Mutating a nanobody against Christensenella L-rhamnose mutarotase

The target is L-rhamnose mutarotase from Christensenella, an enzyme that interconverts the two anomers of rhamnose. The binder, a nanobody, sits against a largely polar helical face, a neighbouring loop and a hydrophobic patch. All structures and binding effects here are computed predictions, not experimental findings.

Target sequence: MQRVFMKMQVKPGGEKEYVRRHALLMNREADGNATPEELELCRETWRVHKEAGIRNYSIFMIGTALYAYFEAEDYQKTLDIITKSEAGQRWQSYMDGFLVQEDGVPVMEVCVEPVFFME

Starting nanobody: QVKLEESGGGLVQAGRSLRLSCAASEHIPSFYKMGWFRQAPGKERESVAVINNYDGKTSYADSVKGRFTISRDNAKKTLYLQMNSLKPEDTAVYYCAAWVGWLGSKRSWGQGTQVTVSS

Structure prediction before any mutation:
């Protein structure tokens, strides 16, 4: 079981919409403004993440910094499954405009070596 | 594993056109984005055109808008750059790039193809 930590950055001004779209993933309609297309995308995205083996997935935001944690048996294989799926590609396209990027690539840091954990 | 191979470069007079091709080793919809970059002598590599492979949205450098068009043929696993009204300042090595992995966490590059535009 790998414990994966990722750091990214939301673009200034995109914080509320980033939060709203992830609330839709949790089936927590914020204001009733979600379109049927957004709701379908969120349901399929959730399903693909679960089927790919994502466990205990949490995302935290402090200012514009994003801190994500999840567990997977093989995180690169899990992310590859998600990326190759239609729902995963739709989600990435849907969220692409909210992430700080360098040369068209979201700026990110990945760590799979926790300093400490407790079962 | 993604391998990218550019073709279609050459020497061309100003005002004429070229079409660059990039053959991909994998089906294009499995990529997050694809794009064309260029590097002129003594300059930094710069983005020319990018296409989001899921929704087909494109973006262009200001210096090429209205003259260059990025497109794809998924059946042929090929990305294209149609370059019209070429100028001497378009002279560069042109590189195909694919953003692969989750959120484009990895980027594959082709070997490049030389485009030389004479006055």
């Amino acid at each position: 079981m790998q414990r994966v930590f990722m750091k990214m950055q939301v673009k200034p001004g995109g914080e509320k919409e980033y939060v709203r779209r992830h609330a839709l993933l949790m089936n927590r309609e914020a204001d009733g403004n979600a379109t049927p297309e957004e709701l379908e995308l969120c349901r399929e995205t959730w399903r693909v993440h679960k089927e790919a083996g994502i466990r205990n997935y949490s995302i935290f935001m402090i200012g514009t910094a994003l801190y994500a944690y999840f567990e997977a048996e093989d995180y690169q294989k899990t992310l590859d499954i998600i990326t190759k799926s239609e729902a995963g590609q739709r989600w990435q396209s849907y969220m692409d405009g909210f992430l700080v990027q360098e040369d068209g690539v979201p700026v990110m840091e990945v760590c799979v070596e926790p300093v400490f954990f407790m079962e | 594993q993604v391998k990218l191979e550019e073709s279609g470069g050459g020497l061309v007079q100003a005002g004429r056109s070229l079409r660059l091709s990039c053959a991909a080793s994998e089906h294009i919809p499995s990529f997050y984005k694809m794009g064309w970059f260029r590097q002129a002598p003594g300059k930094e590599r710069e983005s020319v055109a990018v296409i989001n492979n899921y929704d087909g949205k494109t973006s262009y450098a200001d210096s090429v808008k209205g003259r260059f068009t990025i497109s794809r043929d998924n059946a042929k696993k090929t990305l294209y750059l149609q370059m019209n009204s070429l100028k001497p300042e378009d002279t560069a090595v042109y590189y195909c790039a694919a953003w692969v992995g989750w959120l484009g966490s990895k980027r594959s590059w082709g070997q490049g193809t030389q485009v030389t535009v004479s006055s």

Numbering is sequential along each chain, with no antibody scheme. At the start, the binder's CDR1 and CDR2 meet the target's helical stretch from Glu86 to Asp96, while CDR3 reaches the target's Met6, Leu79, Val105 and Met108. Each mutant is made from the current lead, initially this nanobody, and compared with it.

1. For K33R/Y54F/R107K, predicted binding goes down. In the lead, binder Lys33 forms a salt bridge with target Asp96, Tyr54 hydrogen-bonds to target Arg90, and Arg107 rests on target Val105. The mutations look conservative, but Phe lacks the hydroxyl and both basic side chains change their reach. The mutant cannot be placed reliably, so the cause is unclear.

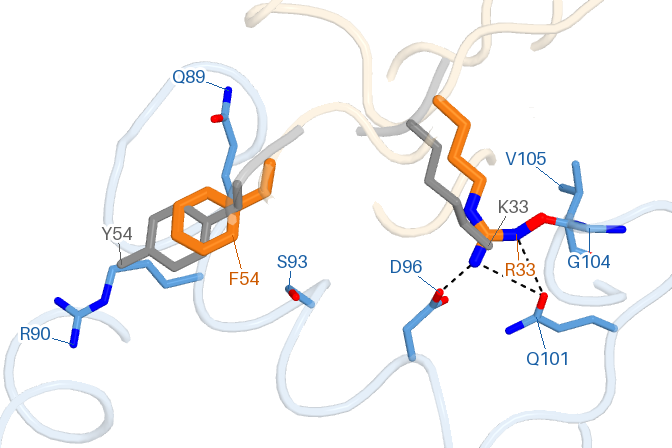
Y54F and K33R near target Arg90, Asp96 and Gln101, with old side chains gray, new ones orange and target residues blue. These views use one predicted model apiece and draw its polar contacts as dashes; the text follows the consensus of the predictions, so the two can differ.

2. With Y54L/R107T in place, the binder is predicted to fall far short of the current lead. Its Tyr54 ring lies across target Glu86, Gln89 and Arg90, a polar surface that Leu would cover less fully and without a polar tip. Thr107 also shortens the reach toward target Val105. No dependable pose emerges.

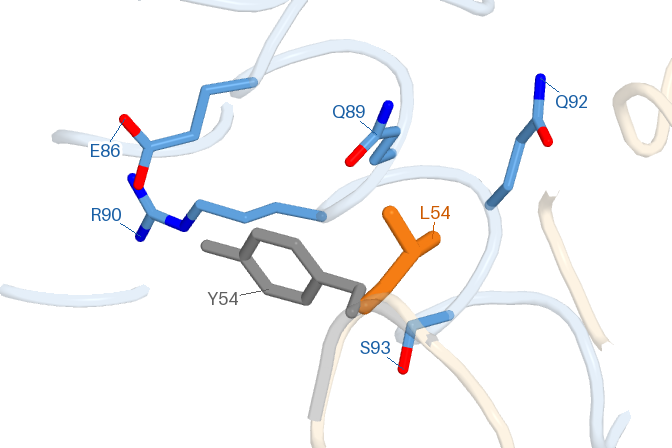
Y54L, overlaid on the lead's pose, with target Glu86, Gln89 and Arg90.

3. Once Y32K/K33R is introduced, the modelled interaction weakens sharply, and the docking becomes uncertain. Binder Tyr32 lies against target Gln92 and hydrogen-bonds to Asp96. Two basic residues might seem a good match for that acid, but charge is probably a poor substitute for the ring's fit.

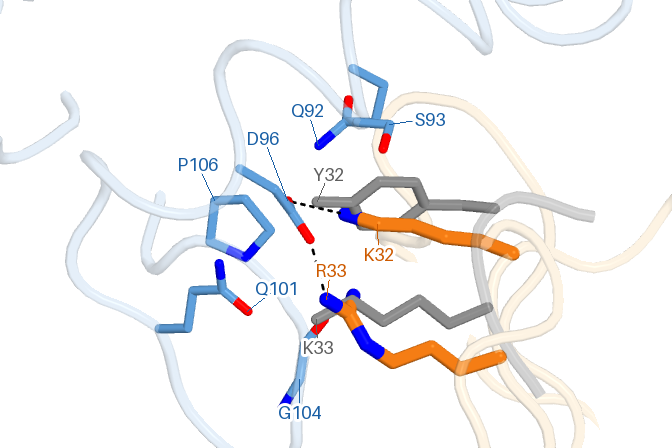
Y32K and K33R beside target Gln92, Asp96 and Gln101.

4. Y54K/D55H seems to diminish predicted affinity. It removes the binder's Tyr54 ring along with Asp55, which hydrogen-bonds to target Ser93. Lys would also bring positive charge near target Arg90, though the placement is too doubtful to confirm any repulsion.

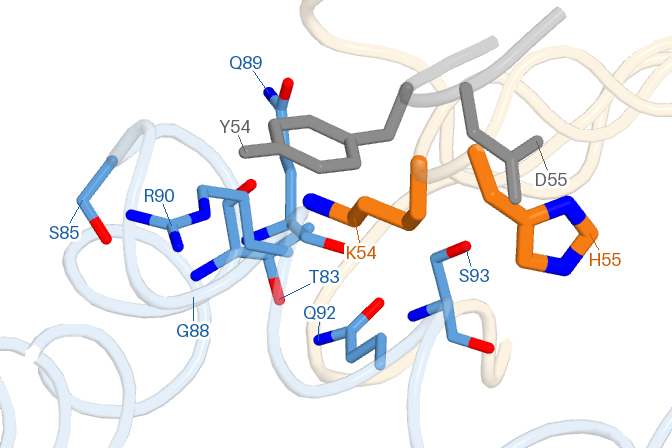
Y54K and D55H, overlaid on the lead's pose, near target Gln89, Arg90 and Ser93.

5. For Y54S/S105V, computed binding goes down, with no trustworthy pose. Binder Ser105 only grazes target Met108, so the likelier loss is at position 54, where Ser keeps a hydroxyl but lacks Tyr's surface and reach.

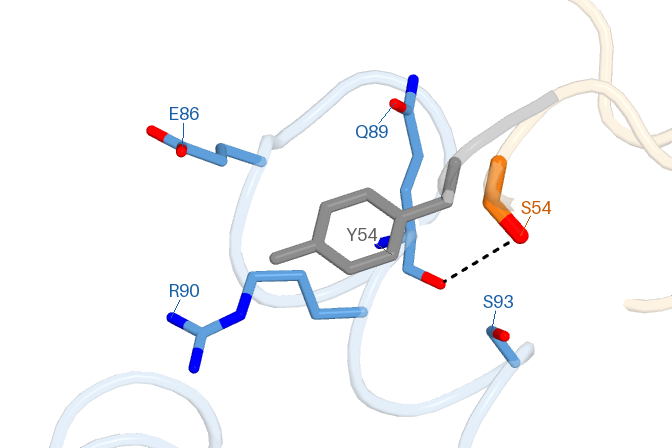
Y54S facing target Glu86, Gln89 and Arg90.

6. Carrying Y32R/G104R, the binder is expected to underperform the current lead by a wide margin. It gives up the Tyr32 ring at target Gln92 and Asp96, and puts a long side chain where its Gly104 skims target Val105. Either could upset the fit, and the model settles on no clear arrangement.

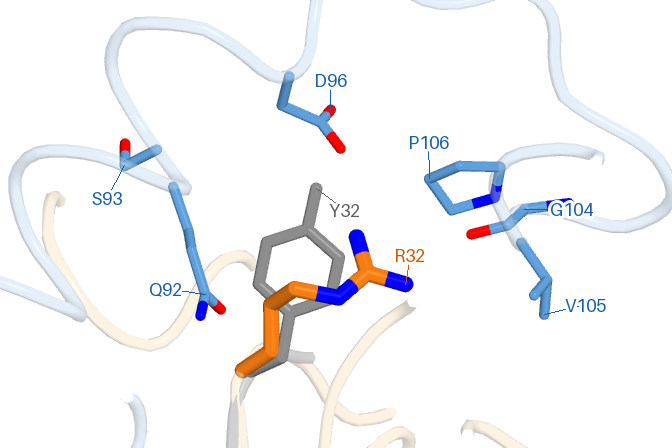
Y32R, overlaid on the lead's pose, by target Gln92, Ser93 and Asp96.

7. Once N52R/W102Y is introduced, the predicted interaction strengthens. Binder Arg52 keeps Asn's hydrogen bond to target Ser93 and also leans against it. Tyr102 gives up Trp's backbone bond to target Thr83 but extends its hydrophobic contacts from Met6 and Leu79 to Ile82 and Met108. Binder Tyr32 spreads onto target Gln89 and Ser93, while Asp55 loses its bond to Ser93. Better packing plausibly outweighs the lost bonds, and this mutant becomes the current lead.

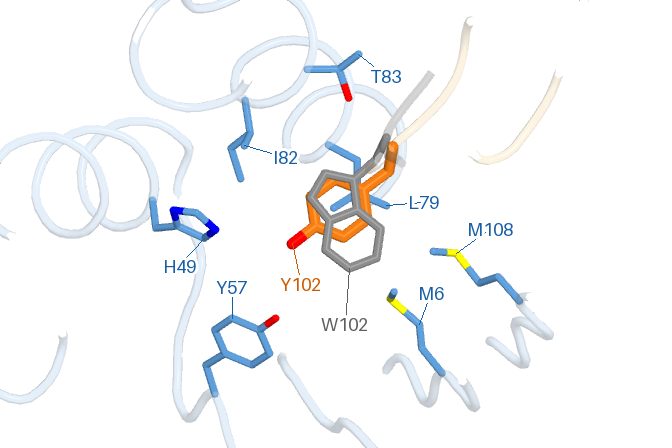
W102Y among target Met6, Leu79, Ile82 and Met108.

8. S30D/K106Q appears to lower predicted affinity. Binder Asp30 adds a salt bridge to target Lys84, which Ser merely lay against, and Gln106 loses a faint contact with target Val105. These contacts do not explain the decline; a new salt bridge is no guarantee of improvement.

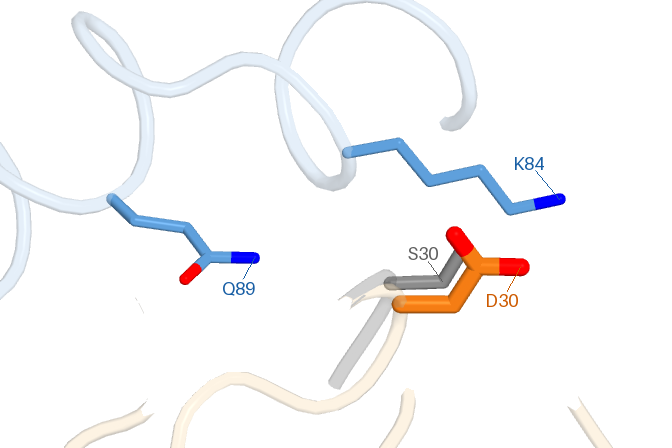
S30D next to target Lys84 and Gln89.

9. For F31S/G101D, predicted binding drops steeply and the pose is unresolved. Binder Phe31 and Gly101 only brush target Gln89 and Thr83, respectively. They may matter more for loop shape, which losing a ring or replacing a flexible glycine could disturb.

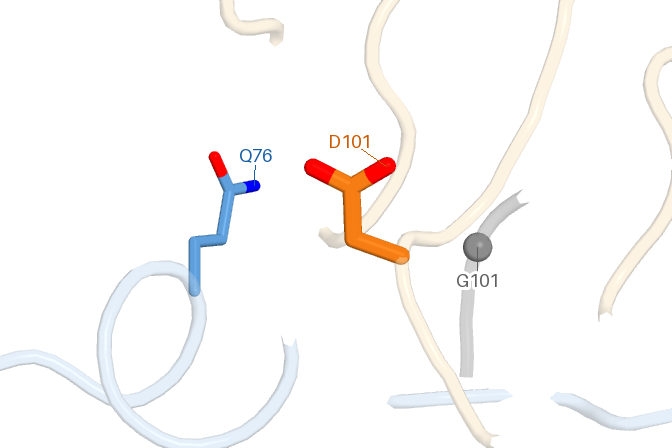
G101D with target Gln76.

10. With S30D/V100N/S105P in place, the binder underperforms the current lead in the model. Its Asp30 stays against target Lys84, Asn100 gains a backbone hydrogen bond to target Thr83, and Pro105 settles on target Val105 and Met108. The pose shifts, however, parting binder Tyr54 from target Ser93 and Tyr102 from target Met6, which may offset those gains.

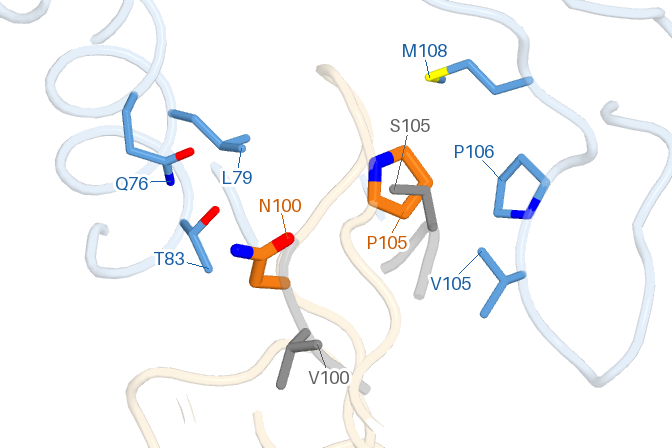
S105P and V100N near target Thr83, Val105 and Met108.

11. Once Y32F/Y54P/G101E is introduced, the computed interaction weakens greatly, leaving no credible pose. Binder Phe32 lacks the hydroxyl to bond with target Asp96, Pro54 removes the ring covering target Gln89, Arg90 and Ser93, and Glu101 adds bulk and charge near target Thr83. Any of them could be responsible.

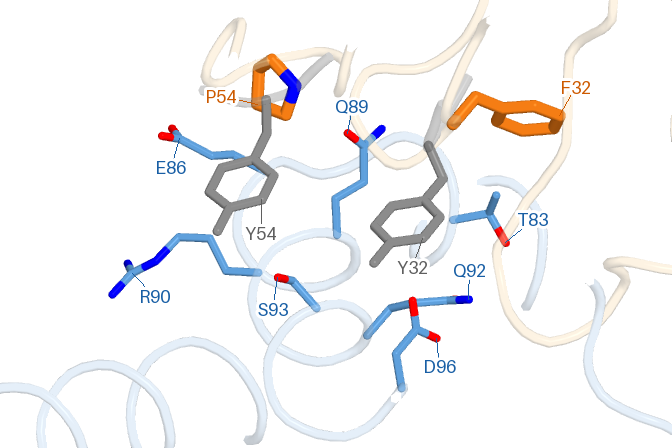
Y54P and Y32F, overlaid on the lead's pose, along target Gln89, Arg90, Ser93 and Asp96.

12. F31L/L103N/S105E seems to reduce predicted affinity severely. Binder Leu103 nestles against target Met8 and Gln92, while Phe31 and Ser105 make only glancing contacts. Polar Asn and charged Glu probably suit the methionines here poorly, but the mutant's position is too uncertain to tell.

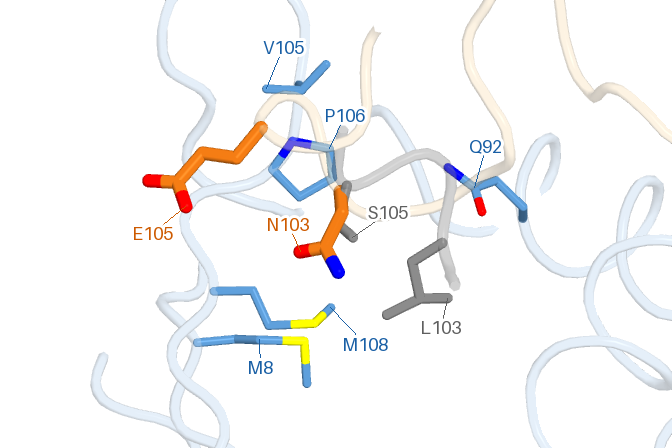
L103N and S105E, overlaid on the lead's pose, near target Met8, Gln92 and Met108.

13. For P29S/S105P/K106R, expected binding goes down. Binder Ser29 loses Pro's backbone hydrogen bond to target Gln89, Pro105 rests on target Met108, and Arg106 finds no steady partner. The pose shifts, giving binder Tyr102 a hydrogen bond to target His49 but costing the same Ser93 and Met6 contacts as the earlier Pro105 mutant. Proline may be reshaping CDR3 in both.

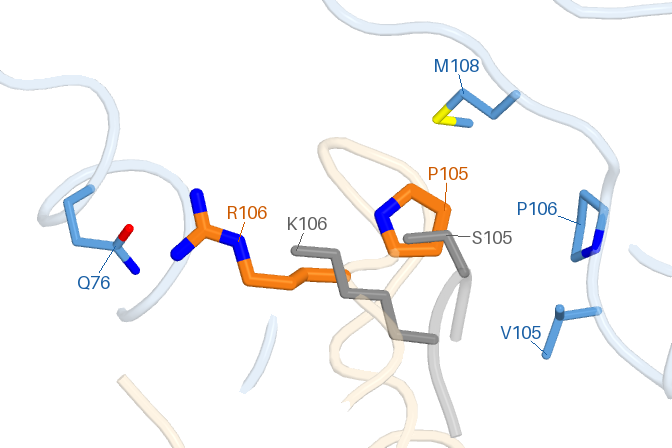
S105P and K106R beside target Val105, Pro106 and Met108.

14. With P29S/S30D/W99L in place, the binder is predicted to outperform the current lead, and replaces it. Its Ser29 keeps the backbone bond to target Gln89, Asp30 stays against target Lys84, and Leu99 drops Trp's bond to the target Gly104 backbone. In a shifted pose, binder Lys33 bonds to that backbone and gives up its salt bridge with target Asp96. Binder Tyr102 leaves target Met6 and Leu79, now lying against Ile82, Trp91 and Gln92 and hydrogen-bonding to His49. The smaller Leu may permit this reseating, but it is never tested alone.

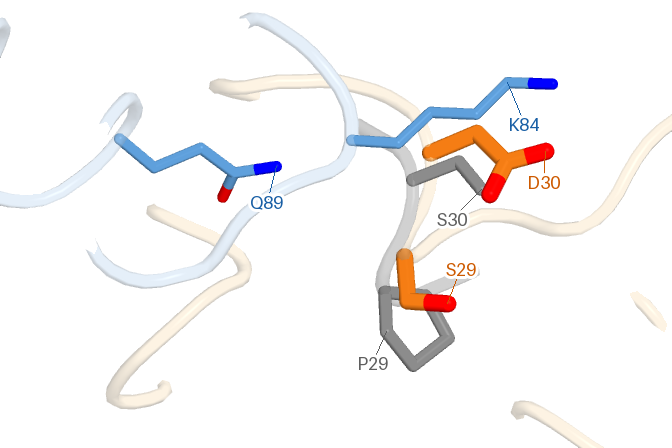
S30D and P29S by target Lys84 and Gln89.

15. Once R52N/Y102W restores two starting residues, the predicted interaction weakens. Binder Asn52 loses the hydrogen bond to target Ser93, and Trp102 trades target His49 for Met6, Met8, Leu79 and Met108. As the pose moves, binder Lys33 regains target Asp96, but CDR1 loses contacts with target Lys84 and Gln89. This supports Arg52 and Tyr102 as a pair without separating their contributions.

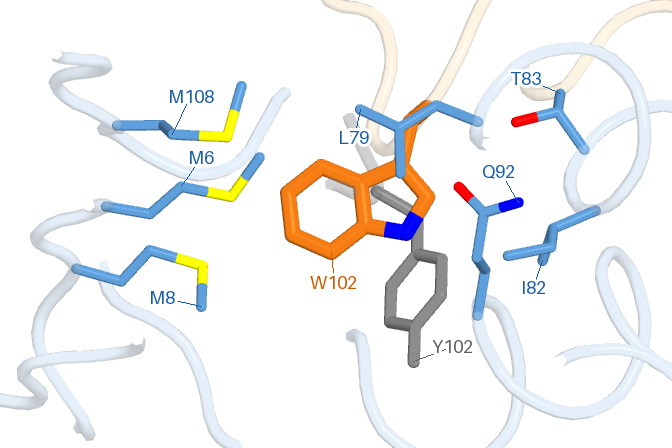
Y102W among target Met6, Met8, Leu79 and Met108.

16. N53G/V100N seems to enhance predicted affinity, and this mutant becomes the current lead. Binder Gly53 grazes target Gln89 as Asn did, and Asn100 lies against target Thr83 as Val did. Binder Tyr32 gains target Val105, while Arg52 sits less snugly on target Ser93. Such small changes do not explain the gain, though glycine might ease the CDR2 turn.

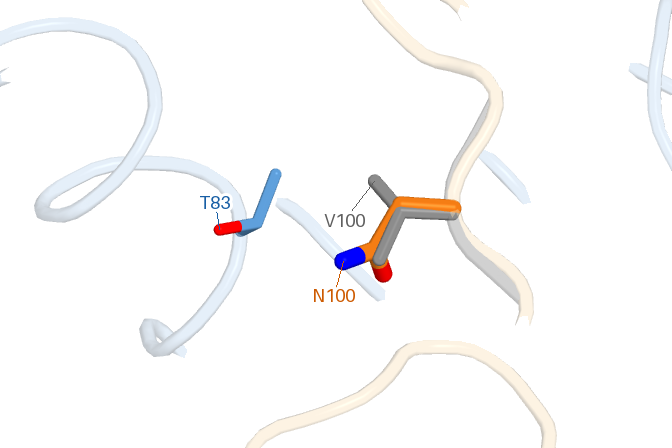
V100N against target Thr83.

17. For Y32R/S105Y/R107L, modelled binding falls heavily, and no reliable complex results. Binder Tyr32 now spans target Gln89, Gln92, Ser93, Asp96 and Val105, and Arg107 forms salt bridges with target Glu102 and Asp103 that Leu cannot make. Tyr105 may also be too bulky beside target Met108.

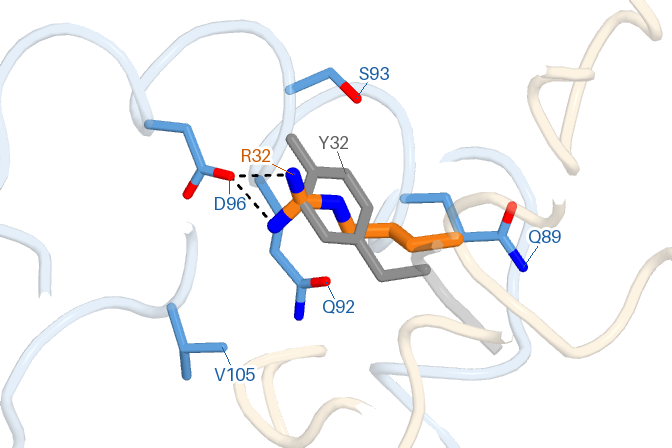
Y32R amid target Gln89, Gln92, Ser93, Asp96 and Val105.

18. With F31I/Y32P/G101A in place, the binder is expected to trail the current lead. Its Ile31 still just reaches target Gln89, and Ala101 adds packing against target Val105 and Pro106. Pro32, however, contacts only target Thr83 and Gln89, losing the bond to Asp96, and binder Arg52 and Tyr54 let go of target Ser93. A looser hold on the helix is the likely cost.

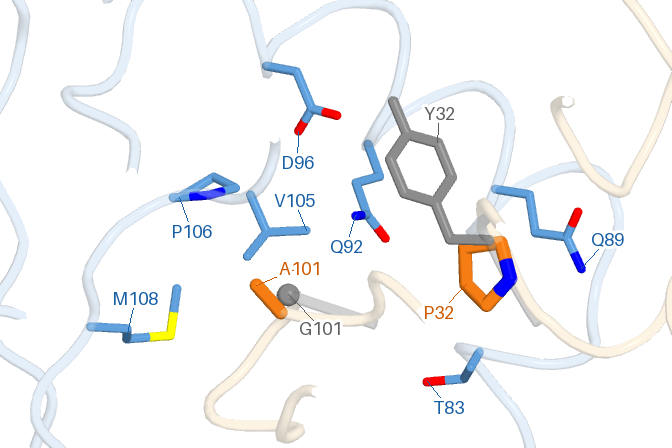
Y32P and G101A near target Thr83, Gln89, Val105 and Pro106.

19. Once Y54R/Y102F is introduced, the predicted interaction weakens dramatically. Binder Arg54 gains a salt bridge with target Glu86 but sits close to the like charge of Arg90. Phe102, lacking a hydroxyl, loses target His49 and moves to Met6, Leu79, Thr83 and Met108. The pose shifts and CDR1 loses contacts with target Lys84 and Gln89. Repulsion and the missing hydrogen bond may both contribute.

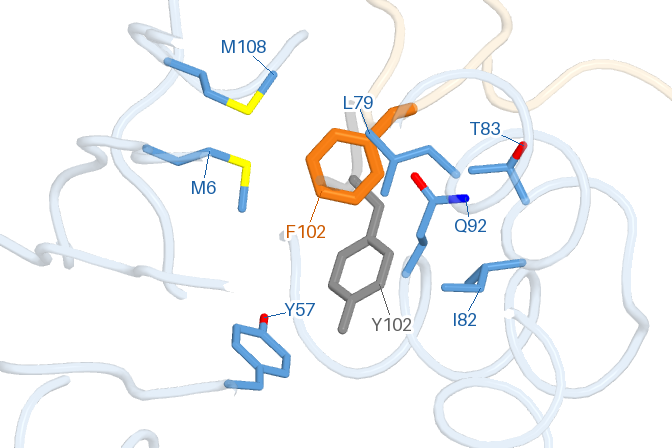
Y102F among target Met6, Leu79, Thr83 and Met108.

The best design is mutant 16, which carries P29S/S30D/N52R/N53G/W99L/V100N/W102Y. It is predicted to bind far better than the starting nanobody, with a confidently modelled interface.

Final nanobody: QVKLEESGGGLVQAGRSLRLSCAASEHISDFYKMGWFRQAPGKERESVAVIRGYDGKTSYADSVKGRFTISRDNAKKTLYLQMNSLKPEDTAVYYCAALNGYLGSKRSWGQGTQVTVSS

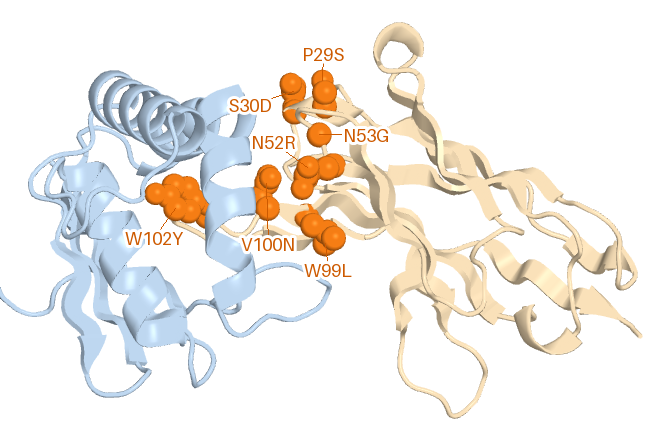
The whole final complex, with the target pale blue, the binder pale orange and side chains that differ from the start as orange spheres.

On the target's helical face, the predictions favor tyrosines at binder positions 32 and 54, whose rings cover Glu86 to Asp96, with Tyr32 hydrogen-bonding to Asp96. Every mutant replacing either fares worse, though always alongside other mutations. They also favor binder Arg52, bonded to target Ser93, together with Tyr102, whose ring meets target Ile82 and Trp91 and whose hydroxyl can reach His49. Binder position 103 appears to want a hydrophobic side chain, its Leu finally lying against target Met6, Tyr57 and Phe70.

At the target's loop, the predictions favor keeping basic side chains: binder Lys33 bonds to the Gly104 backbone, Arg107 pairs with Glu102 and Asp103, and framework Arg45 also pairs with Asp103. They lean toward glycine at binder position 101 and serine at 105. What they discourage is trading the interface tyrosines for charged residues, placing positive charge beside target Arg90, and gaining a salt bridge at the expense of the surrounding fit.